The target is a bacterial ribbon-helix-helix domain protein, the antitoxin component of a toxin-antitoxin system.

Target sequence: MKIRIEADVLSGTAAEIMDQLRGRAFDPTEFPDTESYIWFLQNNVIRTTGLEFPLPEGDVEQQARFIFDRLSKIGALTILEG

Starting antibody Fv, numbered sequentially along each chain: VH: EVQLVESGGGLVQPGGSLRLSCAASGFTVSDYIMHWVRQAPGKGLEWVGALNSEDNTLYNSNLKSRFTISRDTSKNTVYLQMNSLRAEDTAVYYCARLPVLVFISAKDYWGQGTLVTVSS VL: DIQMTQSPSSLSASVGDRVTITCRASESIDYFLSWYQQKPGKAPKLLIYNTNKLQSGVPSRFSGSGSGTDFTLTISSLQPEDFATYYCKQYYSPPYTFGQGTKVEIK

Every structure and effect described here rests on a computed prediction of the interface, not on measurement.

The first variant, heavy V100T/light Y92P, ranks far worse than the starting design, which remains the baseline. Heavy V100 originally rests against target T49, while light Y92 lies against target R47 and hydrogen-bonds to it through its own backbone. The variant cannot be placed reliably, so its contacts are unknown. Threonine's polarity or proline's constraint on the loop could be responsible.

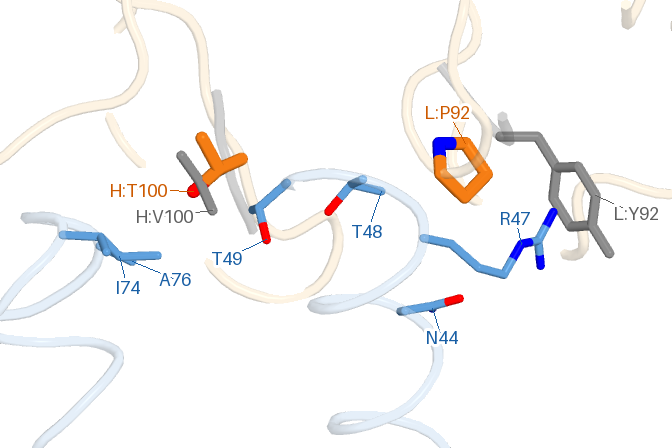
Heavy V100T/light Y92P near target R47 and T49, with old side chains gray, new ones orange and target residues blue. The close-ups each come from a single predicted structure, whose polar contacts are dashed; the text counts only contacts that most of the models share.

Heavy I104F ranks about the same and is not kept. In CDR-H3, isoleucine touches target I5, and phenylalanine also reaches L21 and L77. This hydrophobic patch apparently has room for a ring, but the wider contact brings no clear benefit.

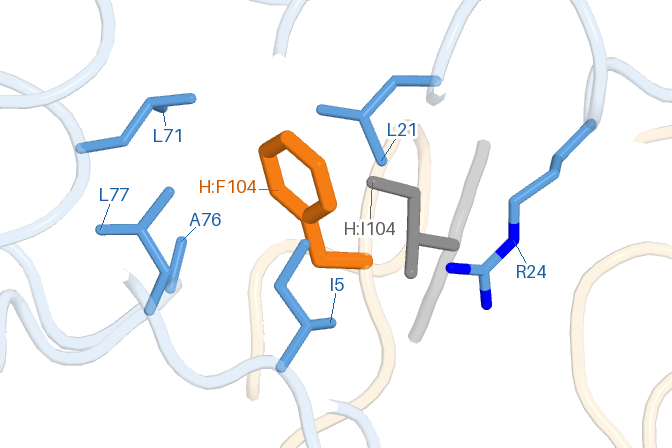
Heavy I104F among target I5, L21 and L77.

Heavy K107R/light P94L ranks better and becomes the baseline. In CDR-L3, leucine keeps proline's contact with target T48, extends to T49 and forms a backbone-to-backbone hydrogen bond with R47. Proline lacks the amide hydrogen to donate such a bond. Heavy R107 only grazes target E6, where lysine had no steady contact, and heavy V102 loses target N44. The light mutation looks the likelier cause, though it is not tested alone.

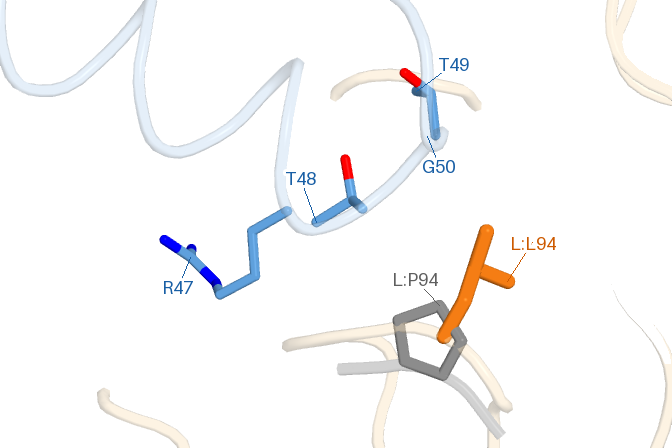
Light P94L beside target R47, T48 and T49.

With light Y31V, the design ranks worse. Both side chains touch target F26 from CDR-L1, so the partner is unchanged. A small, branched valine probably covers that aromatic ring less well than tyrosine does.

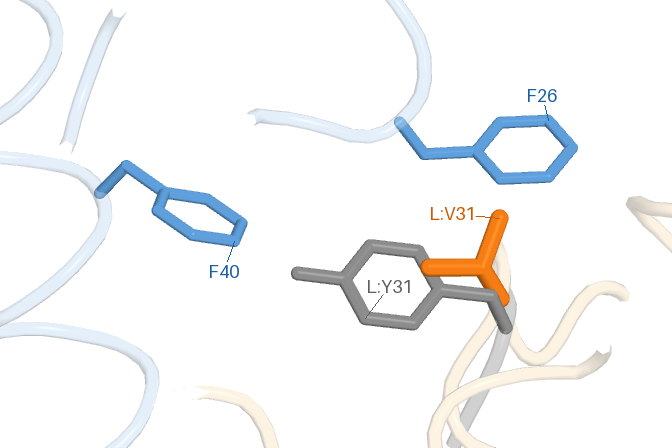
Light Y31V with target F26 and F40.

Heavy Y32K/heavy S105T/light F32Y ranks worse. Heavy K32 still meets target G75, heavy T105 settles against target E6 where serine only brushed I5 and E6, and light Y32 adds a hydrogen bond to its contact with target N44. These contacts do not explain the decline, and no single mutation can be blamed.

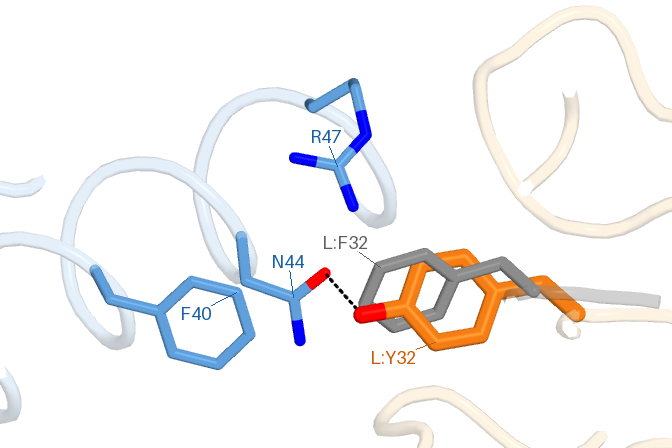
Light F32Y near target F40, N44 and R47.

Light Y96F ranks better and is carried forward. The tyrosine in CDR-L3 hydrogen-bonds to the backbone of target T48, whereas phenylalanine simply rests against that residue. Only the hydroxyl is removed, which suggests that its hydrogen bond does not repay the cost of taking a polar group out of water.

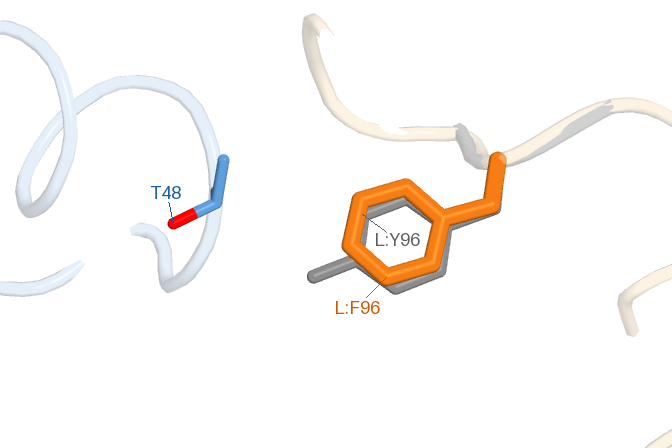
Light Y96F next to target T48.

The pair light Y31D/Y92K ranks far worse. Light D31 stays against target F26 but offers a charge to a nonpolar ring. Light K92 loses tyrosine's packing and backbone hydrogen bond with target R47 and only skims N44, R47 and T48, perhaps repelled by the arginine. Heavy D31 and S53 also lose their respective contacts with target G75 and I74, while light S67 gains one with target F26. Either lost aromatic could contribute.

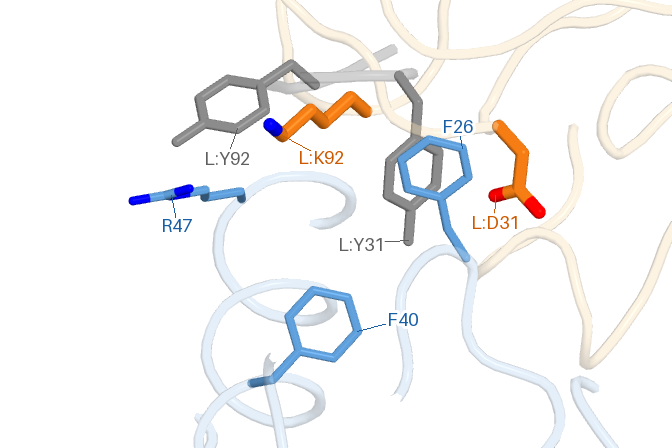
Light Y31D/Y92K with target F26, F40 and R47.

Heavy E54W/light Y31R ranks far worse than the baseline. In CDR-H2, heavy E54 lies against target L51 and forms a salt bridge with R70. Tryptophan touches both but cannot pair with the charge, and heavy N52 loses target L51. Light R31 still meets target F26, while light D30 now sits near the like-charged target E30. The missing salt bridge is a plausible cause, but its effect cannot be separated from the loss of light Y31.

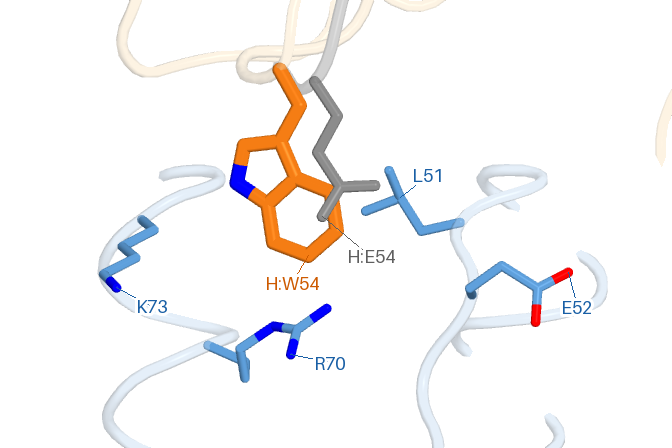
Heavy E54W beside target L51, E52 and R70.

Heavy I104L/light Y91D ranks better, and both mutations join the baseline. Leucine retains target I5 and adds L21, while light 91 has only a glancing contact with target T48 before and after. Heavy S53 loses target I74. Leucine's shape may suit the hydrophobic patch, but reaching L21 is not a sufficient explanation, since phenylalanine does so without benefit. A contribution from light D91 remains possible.

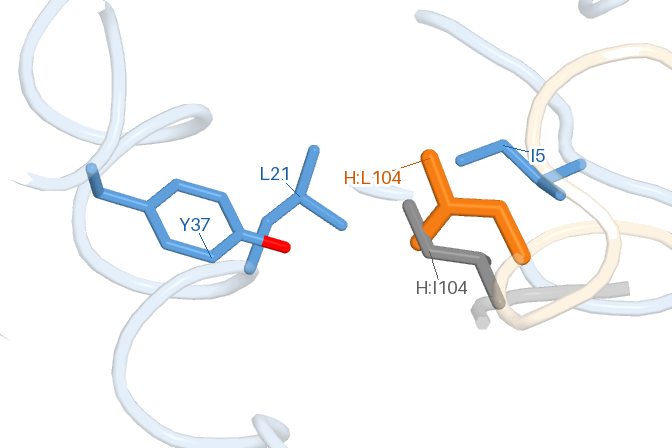
Heavy I104L among target I5, L21 and Y37.

The combination heavy D31K/heavy A106S/light S93G ranks better and is adopted. In CDR-H1, lysine lies against target K73 and I74, which aspartate hardly reached, possibly by using its long aliphatic stem. Heavy S106 keeps alanine's backbone hydrogen bond to target E6, and heavy R107 trades packing against E6 for a backbone hydrogen bond. Light G93 largely gives up serine's contact with target R47, and heavy V100 loses target A76. The gain belongs to the three mutations together.

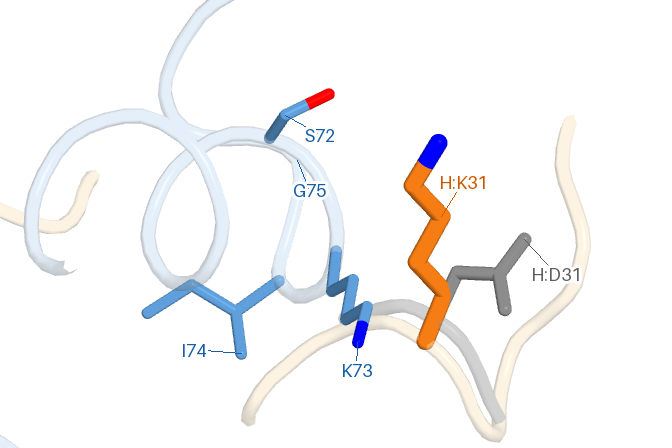
Heavy D31K near target K73, I74 and G75.

Light F96L leaves the ranking essentially unchanged, so phenylalanine stays. The ring touches target T48, whereas leucine makes no steady contact. This supports the reading that light Y96F helps by removing the hydroxyl more than by adding packing.

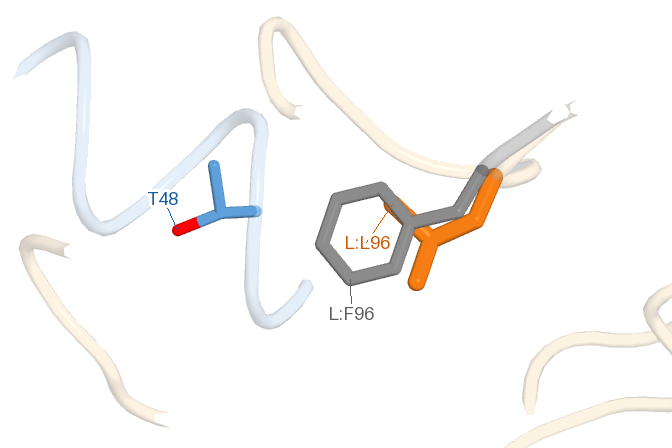
Light F96L next to target T48.

Heavy S105T/light L94F ranks far worse. Light F94 preserves leucine's backbone bond to target R47 and its contacts with T48 and T49. Heavy T105, however, loses serine's hydrogen bond and packing with target E6 and merely brushes I5. Heavy V102 and F103 gain contacts, but heavy K31 leaves target K73 and I74, and heavy E54 loses its bond to target E52. Added bulk at either site may shift the whole interface.

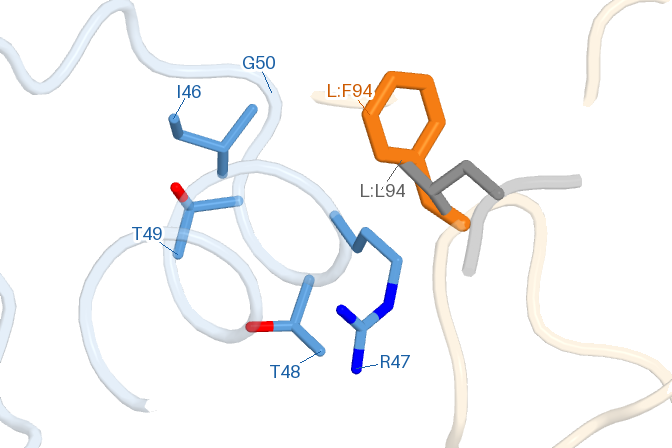
Light L94F beside target R47, T48 and T49.

On its own, heavy F103R ranks far worse. Phenylalanine in CDR-H3 sits against the helical target residues F40 and L41, and arginine leaves them for A25. Contacts around target E6 also rearrange, with heavy R107 losing its backbone bond. A charged side chain is probably a poor substitute for a ring on this hydrophobic surface.

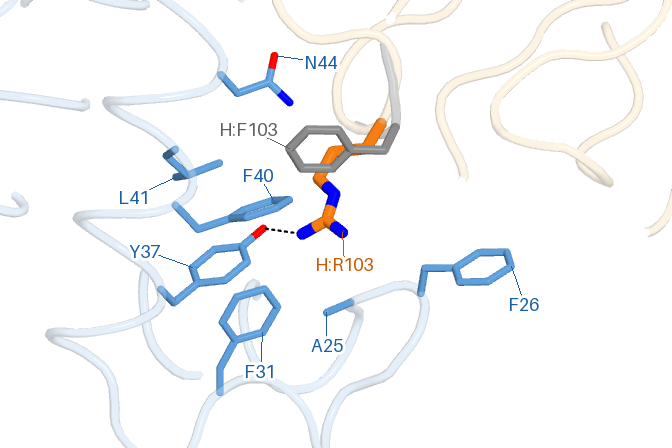
Heavy F103R with target A25, F40 and L41.

The variant carrying heavy S106T ranks worse. The backbone hydrogen bond to target E6 survives, and heavy V100 and F103 gain contacts with target A76 and N44, respectively. Nothing in these contacts accounts for the result, though threonine's branching might strain this part of CDR-H3.

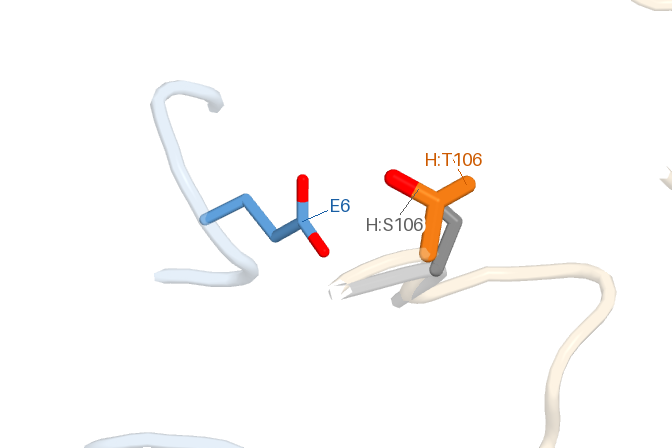
Heavy S106T next to target E6.

Heavy S106H/light G93H ranks worse. Heavy H106 keeps the backbone bond and now leans on target E6, while heavy S105 loses its packing there. Light H93 rests against target R47, which glycine only grazed. Both histidines add contact without benefit, perhaps because these loops favor small residues, but their effects are not separated.

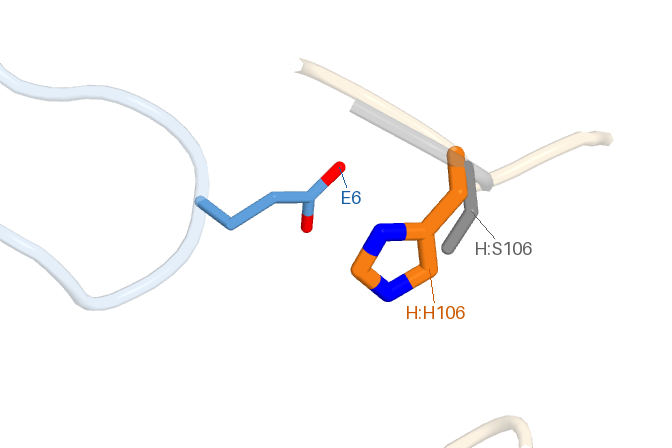
Heavy S106H next to target E6.

With heavy L58V/light L94V, the design ranks worse. Heavy 58 is marginal to target T49 and G50 with either side chain. Light V94 keeps the backbone bond to target R47 and the contact with T48, but no longer reaches T49. Heavy N52 also loses its bond to target T49, and heavy K31 shifts from target K73 and I74 to G75. Reduced coverage of T49 is a plausible cause, though neither mutation is isolated.

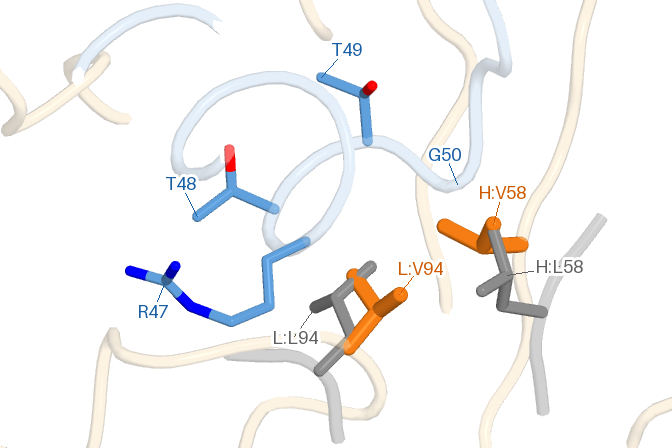
Heavy L58V/light L94V around target T48, T49 and G50.

The best design overall carries heavy D31K/I104L/A106S/K107R and light Y91D/S93G/P94L/Y96F. It ranks far better than the start, and its interface is predicted with confidence.

Final sequence: VH: EVQLVESGGGLVQPGGSLRLSCAASGFTVSKYIMHWVRQAPGKGLEWVGALNSEDNTLYNSNLKSRFTISRDTSKNTVYLQMNSLRAEDTAVYYCARLPVLVFLSSRDYWGQGTLVTVSS VL: DIQMTQSPSSLSASVGDRVTITCRASESIDYFLSWYQQKPGKAPKLLIYNTNKLQSGVPSRFSGSGSGTDFTLTISSLQPEDFATYYCKQDYGLPFTFGQGTKVEIK

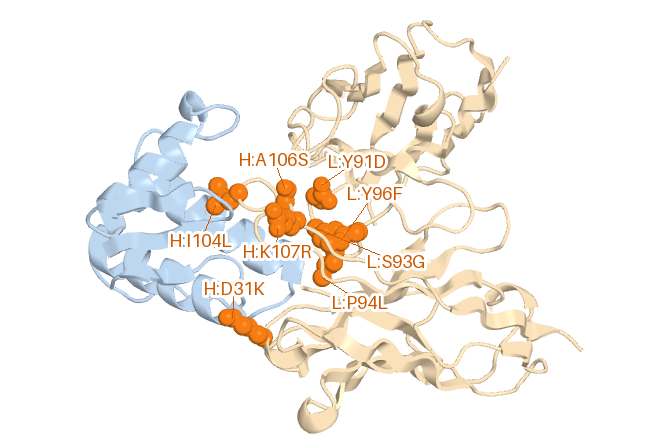
The final complex, with the target pale blue, the binder pale orange and side chains that differ from the start as orange spheres.

The predictions favor a binder that covers this target's hydrophobic surface with CDR-H3: heavy L101 against target L41, V45 and L71, heavy F103 against target F40 and L41, and heavy L104 against target I5 and L21. Small residues at heavy 105 and 106 accompany hydrogen bonds to target E6, and serine at both is the best arrangement seen. In CDR-H2, the favored design keeps heavy E54 paired with target R70 and heavy N52 bonded to the backbone of target T49.

On the light chain, the predictions favor tyrosines at 31 and 92, facing target F26 and R47. Light L94 supplies a backbone bond to target R47 while reaching T49, and light 96 does well with a nonpolar side chain, either phenylalanine or leucine.

The clearest mutations to avoid, each tested alone, are heavy F103R, heavy S106T and light Y31V. Replacing heavy E54 or light Y92, putting a charge at light 31, resizing light L94 and introducing heavy S105T also look unfavorable, though that evidence comes only from combined mutations.